How a three-helix minibinder meets a lysine-rich face of a YdhG-like protein

What does a binder meet on this surface? Mostly lysines and tyrosines, with a few greasy side chains between them, spread over strands, loops and the flexible-looking start of the chain. The target is a YdhG-like domain-containing protein from Psychroflexus, perhaps only one domain of it, and the binder is a 72-residue minibinder. Structures and outcomes alike are computed, not measured: each verdict on binding comes from how well a structure prediction model rates the interface. Whether any of these designs really binds is unknown.

Target sequence: MSNKTQPTKASVSDFLNQIENDTQKQDCIKLNHFFKKVSSKEPTLWGSVIIGYGDYHYKYKSGREGDWFQLGYSPRKAYTSLYVYHNTPENKKLLEKLGKFKMGKSCINIKYLEDIELSVLKEICLNSIQFLNETYTDE

Starting binder sequence: QERLDDFDREMRRYERDLRELLRLLAEAFARARTVEEAERAADRLQARYPDVPEMDGPEEIDELLIEVKARQ

Predicted complex (target, then binder):
């Protein structure tokens, strides 16, 4: 059993160009450049709405296993979701410095990219990549 | 300013929808006799809440599936 959301071959550039809200579109274009630099990976559209970077193979006690992206984001109607957080003591401290956001179940939700500190976001992302690489070995 | 208010409203809606979806998943998984039944129920429930994205590796789903497999 695995997640239903899977990577696609759809054009990320076309997805970004169809974002209707101009501020959100520009924020997502900036996020694309940011995540490419932090992850050293090219973007992939996962499902219909999530732009993901990198991948790892998860295995849980239930027998759930599959592939998932390491970092990602998704433009929603009234906010942008950043899939960047793994709960470590260092990341908890970094959230205090991140800026204006609200926690979702598995994401950080922001109204505007300018509401957060990109240098802090970068540290969170690097910690999360390290956590995933140490936790999941692709064998 | 109004976008900030819209953000707060949408986040509260998301939180309510997420809570309800998780409750309904727990109920559906408690009744499921097989993993396939649980998967079908999860698909139907997720479709009712399209604005709640699929979560990677949530401990709640993992625990629920362990219980379904034990009864299967």
């Amino acid at each position: 059993m695995s997640n239903k959301t899977q990577p696609t071959k759809a054009s990320v550039s076309d997805f970004l160009n169809q974002i209707e809200n101009d501020t959100q579109k520009q924020d997502c274009i900036k996020l694309n450049h940011f995540f490419k630099k932090v992850s050293s990976k090219e973007p992939t559209l996962w499902g219909s709405v999530i732009i993901g970077y990198g991948d790892y193979h998860y295995k849980y006690k239930s027998g759930r296993e599959g592939d998932w992206f390491q970092l990602g984001y998704s433009p929603r109607k009234a906010y942008t979701s950043l899939y960047v957080y793994h709960n470590t003591p260092e990341n908890k401290k970094l959230l205090e410095k991140l800026g204006k956001f609200k926690m979702g179940k598995s994401c950080i939700n922001i109204k505007y990219l300018e509401d957060i500190e990109l240098s802090v976001l970068k540290e969170i992302c690097l910690n999360s990549i390290q956590f995933l690489n140490e936790t999941y070995t692709d064998e | 300013q109004e976008r900030l208010d819209d953000f707060d409203r949408e986040m509260r809606r998301y939180e309510r929808d997420l809570r309800e979806l998780l409750r309904l998943l727990a109920e559906a998984f408690a009744r499921a006799r097989t993993v396939e039944e649980a998967e079908r129920a999860a698909d139907r429930l997720q479709a009712r809440y399209p604005d709640v994205p699929e979560m990677d590796g949530p401990e709640e789903i993992d625990e629920l599936l362990i219980e379904v497999k034990a009864r299967q």

Where does the starting design touch? Helix 1 of the binder lies along the target's A78, Y79, K102, G104, K105 and the stretch N109 to K111, with the binder's F7, M11 and Y14 at its centre. Helix 3 of the binder covers the target's N3 to T5, the strand residues near Y60 and R64, and the loop at K61 and S62. Helix 2 adds a little at the edge. Each design below changes the best design so far.

What happens with R3E, near the start of helix 1? R3 has no steady contact with the target, so the substitution reverses a charge at a spot that seems idle.

Prediction: this design is less likely to bind, by the model. E3 finds no steady partner either, and the binder's D62 loses its hydrogen bond to the backbone of the target's S62. The contacts give no clear reason for the drop. R3 stays.

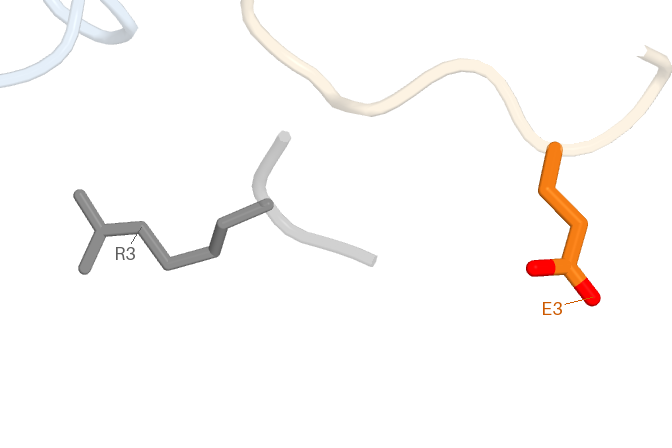
R3E, with the old side chain in gray and the new one in orange; no target residue (these are drawn in blue) is close enough to appear. These views use one predicted model apiece and draw its polar contacts as dashes; a bond that most other predictions lack is treated as absent in the text.

And F7E? In the best design so far, F7 lies in the middle of the helix 1 contact, against the target's Y79, K102, N109, I110 and K111.

Prediction: binding is weaker. E7 keeps only K111, and contacts by Y14, E54 and D56 thin out too. A likely reason is that a charged side chain is a poor substitute for a ring beside Y79 and I110. F7 stays.

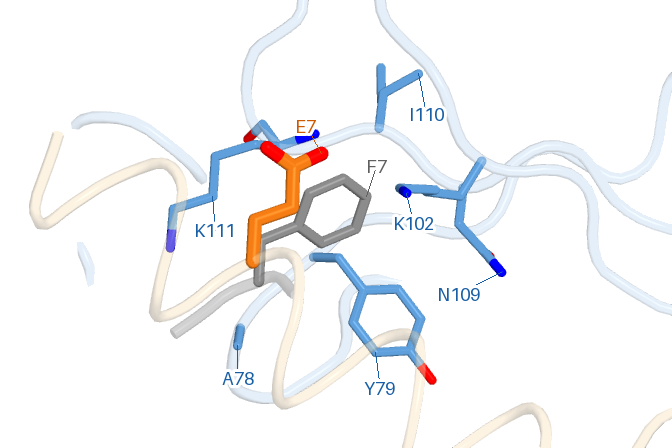
F7E beside the target's A78, Y79, K102, N109, I110 and K111.

What does V35F do? V35 sits on helix 2 and makes no steady contact, so the substitution puts a large ring at the edge of the interface.

Prediction: affinity is about the same. F35 does reach the target's M1 and S62, while D56 loses its contact with W68. Perhaps the gain at the rim and the loss elsewhere roughly cancel. V35 stays.

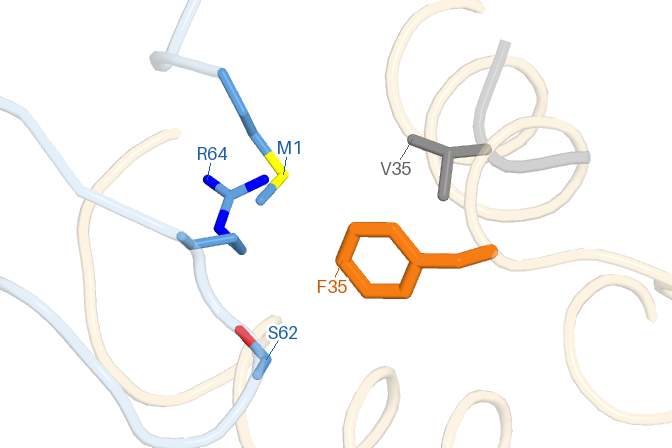
V35F near the target's M1, S62 and R64.

Does E10 need its charge? It lies on helix 1 against the target's A78 and Y79, and E10V removes the charge and leaves a small greasy side chain.

Prediction: this design ranks level with the best design so far. V10 rests on the same two residues, and the binder's E54 and D56 rearrange around the target's K4. Contact with A78 and Y79 probably does not depend on a charge here. E10 stays.

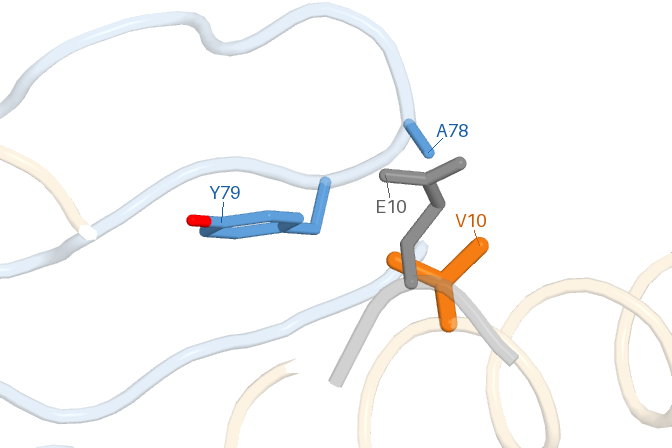
E10V against the target's A78 and Y79.

What if the charge at that position is reversed instead, with E10K? The old residue is the same E10, touching A78 and Y79.

Prediction: the design binds more weakly. K10 keeps A78 but loses Y79, and D56 again loses W68. Another positive charge is probably unwelcome on a face that already carries so many lysines. E10 stays.

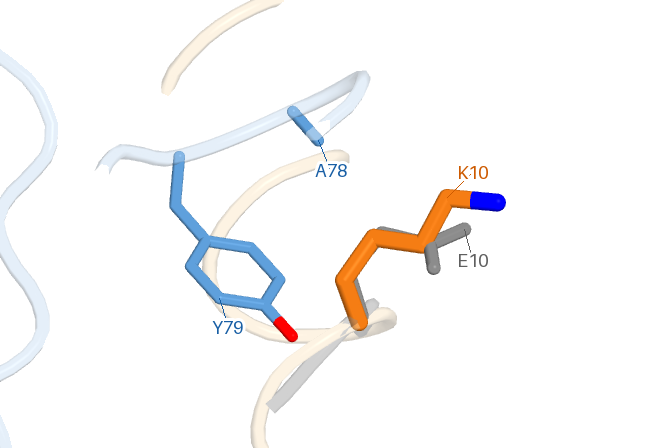
E10K against the target's A78 and Y79.

Now a pair, F7W/E54F. F7 covers Y79, K102, N109, I110 and K111. E54, on helix 3, rests on the target's N3 and K4 and hydrogen-bonds to T5 and to the backbone of K4 and T5.

Prediction: the pair ranks lower. W7 covers the same five residues as F7, but F54 gives up all of E54's contacts and only comes near K105. Y14 also loses its hydrogen bond to the backbone of K105. The loss of polar contacts at position 54 is a plausible cause, though the pair cannot separate the two substitutions. Neither is kept.

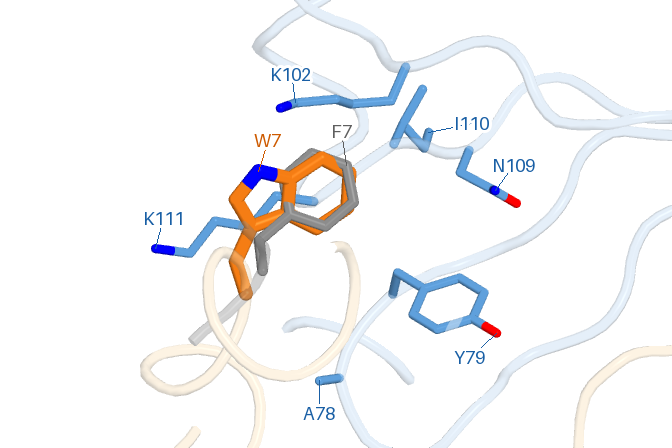
F7W beside the target's A78, Y79, K102, N109, I110 and K111.

What about M11F/E54R? M11 sits one helical turn after F7 and touches the target's Y79, K102 and N109; E54 holds N3, K4 and T5 as before.

Prediction: no real change in affinity. F11 keeps M11's contacts and adds G104, while R54 loses E54's contacts and points a like charge towards K4. One change may offset the other, but this design alone cannot show it. Neither is kept.

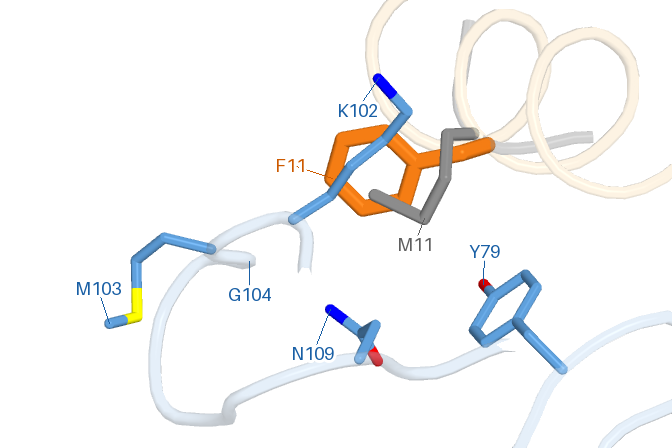
M11F beside the target's Y79, K102, M103, G104 and N109.

What does I61D/K69S do on helix 3? I61 only just reaches the target's R64, while the side chain of K69 hydrogen-bonds to the backbone of S62.

Prediction: binding is weaker. D61 comes only near N87, S69 bonds to H57 through its backbone, and the whole binder shifts. Serine is much shorter than lysine, which may explain the lost reach to S62, but the shared outcome belongs to both substitutions. I61 and K69 stay.

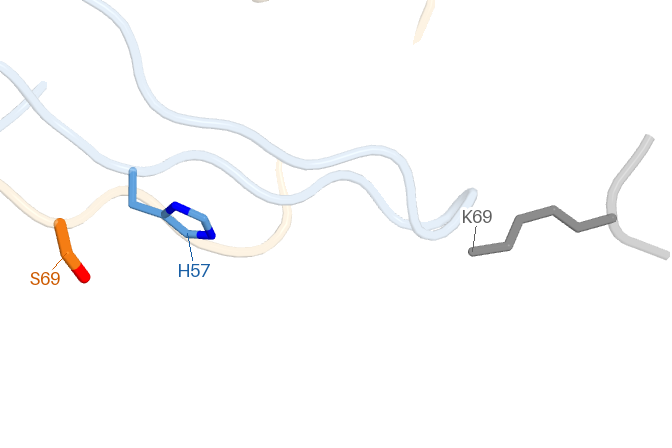
K69S, with the target's H57.

Consider M11F by itself. M11 touches Y79, K102 and N109, and E54 is now left alone.

Prediction: this design is more likely to bind. F11 keeps those three residues and adds M103 and G104, even though E54, D56 and D62 each lose a contact. A flat aromatic ring probably fills this spot more fully than methionine. Because the same substitution brought no gain alongside E54R, the arginine probably carried a cost. M11F is carried forward.

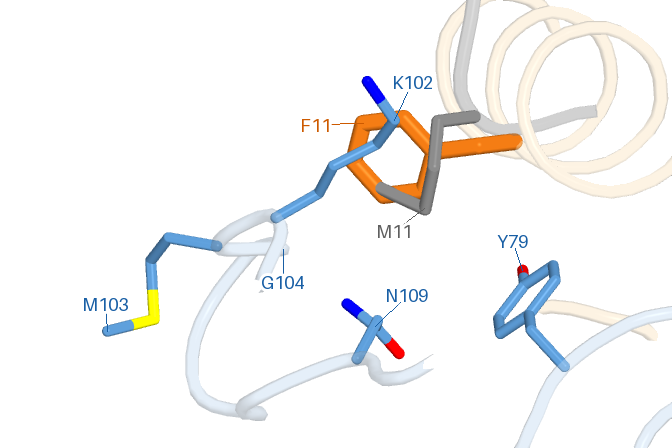
M11F on its own, beside the target's Y79, K102, M103, G104 and N109.

What of R3E/E63R, built on F11? Neither R3 on helix 1 nor E63 on helix 3 has a steady contact with the target.

Prediction: affinity increases. E3 now lies against the target's K111, bonding to it through its backbone and to Y112 through its side chain, and L4 also meets K111. R63 still touches nothing steadily. A negative charge suits the neighbourhood of a lysine, yet R3E alone fared worse in the starting design, so the credit stays with the pair and its new setting. Both are carried forward.

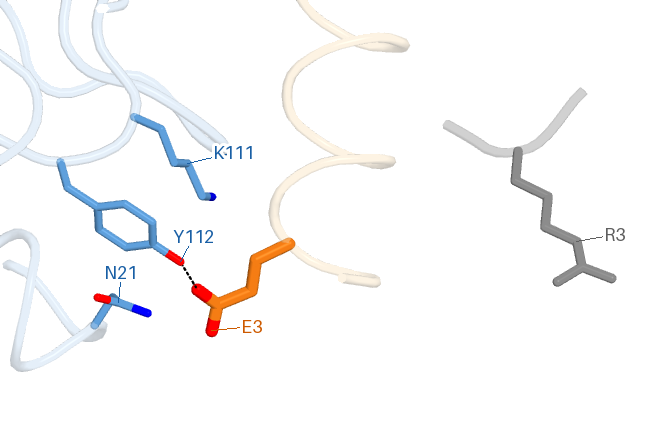
R3E near the target's N21, K111 and Y112.

Next, E3L/Y14W. E3 has the contacts with K111 and Y112 just described; Y14, further along helix 1, touches the target's R76 and G104 and hydrogen-bonds to the backbone of K105.

Prediction: this design binds much more weakly. L3 has no steady contact, and W14 lies on G104 and K105 without the hydrogen bond. F11 also loses Y79. Tryptophan is bulkier than tyrosine and lacks its hydroxyl, which may matter here, but the two substitutions are not separated. E3 and Y14 stay.

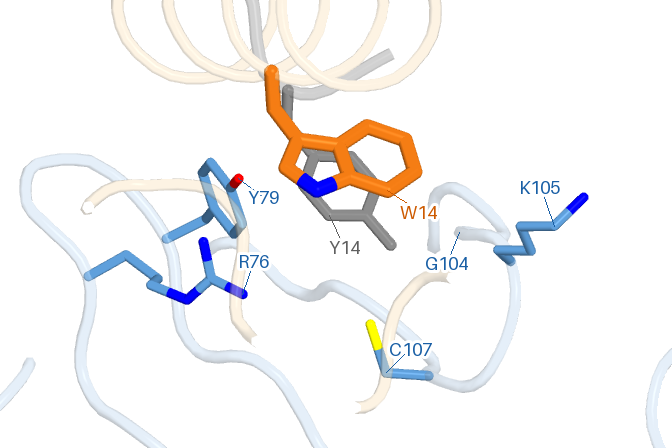
Y14W beside the target's R76, Y79, G104, K105 and C107.

How much rests on the ring of F7? F7A strips it away, along with its cover over Y79, K102, N109, I110 and K111.

Prediction: the design is far less likely to bind, by the model. A7 touches only K111, the binder shifts, and both E3's contacts with K111 and D8's salt bridge with K102 disappear. Alanine is probably too small to fill the space the ring leaves. F7 stays.

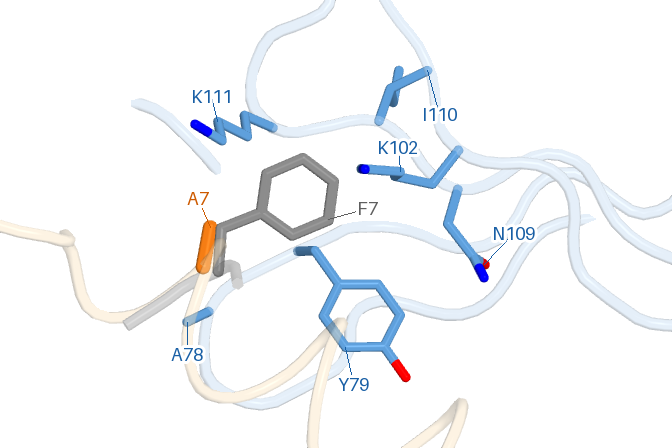
F7A beside the target's A78, Y79, K102, N109, I110 and K111.

What does P58E do near the start of helix 3? P58 rests on a cluster of target aromatics: Y56, Y58, Y60 and W68.

Prediction: the design binds more tightly. E58 keeps only Y60 from that cluster but forms a salt bridge with R64, and the binder shifts, bringing D43 to K4 and P53 to Y83. The pairing of opposite charges is a likely part of the reason. P58E is carried forward.

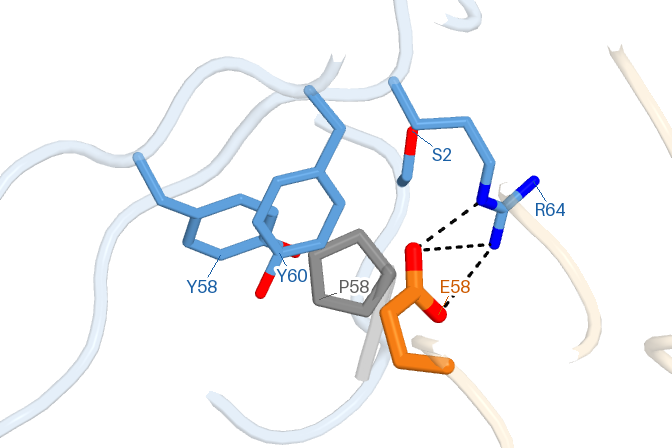
P58E near the target's S2, Y58, Y60 and R64.

Would a larger side chain help at position 61? I61 rests on the target's R64, and I61Y offers a ring there.

Prediction: affinity decreases. Y61 still meets R64, but E39 loses its salt bridge with that arginine, and E3 and L4 leave K111. The bulkier side chain may crowd the site. I61 stays.

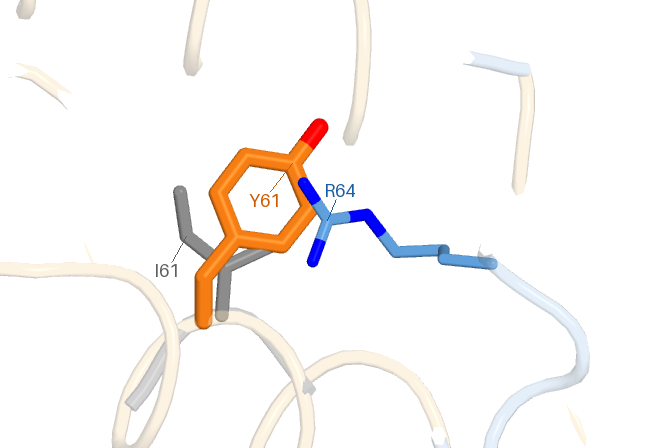
I61Y beside the target's R64.

Does E39 need its charge? This helix 2 residue forms a salt bridge with the target's R64, and E39W replaces it with a large ring.

Prediction: the ranking hardly moves. W39 rests on R64 and M1 instead. An aromatic ring can also sit well against an arginine, which may make up for the lost salt bridge. E39 stays.

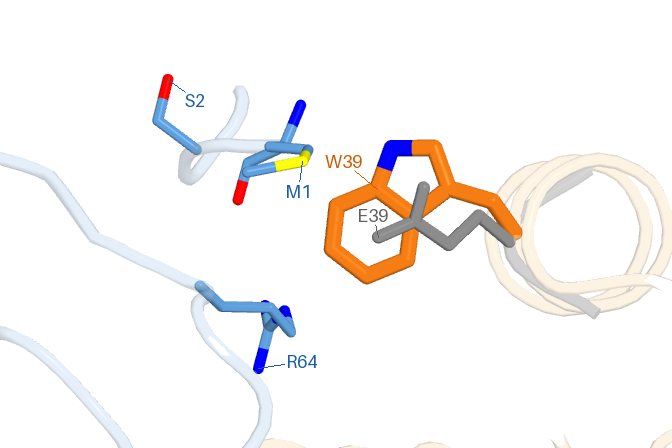
E39W near the target's M1, S2 and R64.

How much do E3's contacts matter? E3S shortens the side chain that meets K111 and Y112.

Prediction: binding is about as strong as before. S3 only comes near K111, so the contacts E3 makes at this edge probably contribute little. E3 stays.

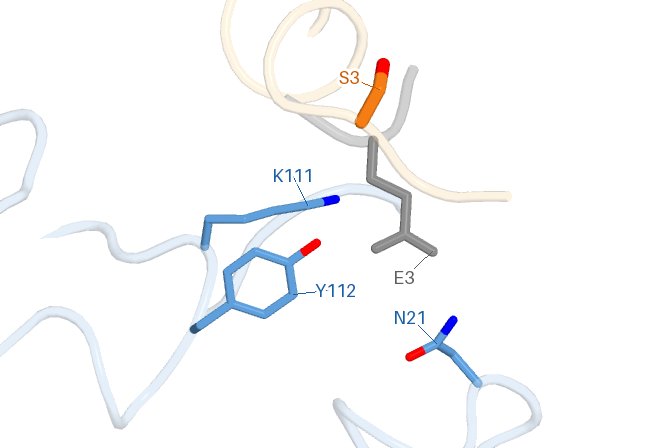
E3S near the target's N21, K111 and Y112.

Last, F11Y. F11 covers the target's Y79, K102, M103, G104 and N109, and the substitution adds a single hydroxyl to the ring.

Prediction: this design ranks lower. Y11 gains a hydrogen bond to the backbone of M103 but keeps contact only with K102 and M103, and D56 loses its bond to the backbone of S106. The polar hydroxyl probably fits less well in this spot. F11 stays.

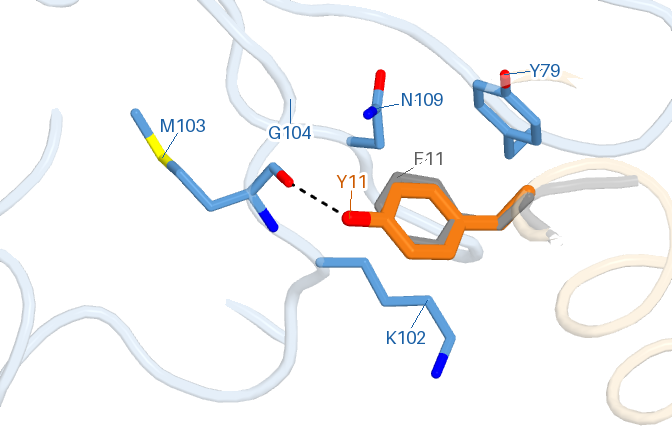
F11Y beside the target's Y79, K102, M103, G104 and N109.

So which design stands at the end? It is the starting design with R3E, M11F, P58E and E63R, and its predicted binding is far stronger than the starting design's.

Final binder sequence: QEELDDFDREFRRYERDLRELLRLLAEAFARARTVEEAERAADRLQARYPDVPEMDGEEEIDRLLIEVKARQ

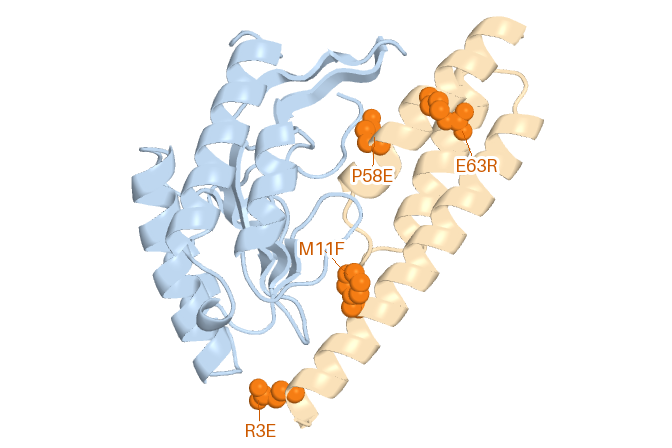
The whole final complex, with the target in pale blue, the binder in pale orange, and the side chains that differ from the start as orange spheres.

What, then, does this target want from a binder? The predictions favor an aromatic, greasy core on helix 1. Position 7 needs a large ring over Y79, K102, N109, I110 and K111: alanine and glutamate both cost predicted binding, and tryptophan, tried only alongside E54F, remains unsettled. Position 11 favors phenylalanine over both methionine and tyrosine. At 14, tyrosine is the safer choice, though tryptophan was tried only together with E3L.

Around that core, the predictions favor acidic side chains facing the target's basic ones. E58 pairs with R64, and D8 pairs with K102. E54 holds the start of the target chain, and both replacements there, each tried within a pair, look unhelpful. Position 10 accepts glutamate or valine but not lysine.

The rim is more forgiving. Serine does about as well as glutamate at 3, tryptophan as glutamate at 39, and, in the starting design, phenylalanine as valine at 35. Isoleucine at 61 is best left alone, since tyrosine lowers the ranking and aspartate did so in a pair with K69S. What to avoid, then, is a small or charged side chain at position 7, added positive charge facing the lysines, and extra bulk at 61.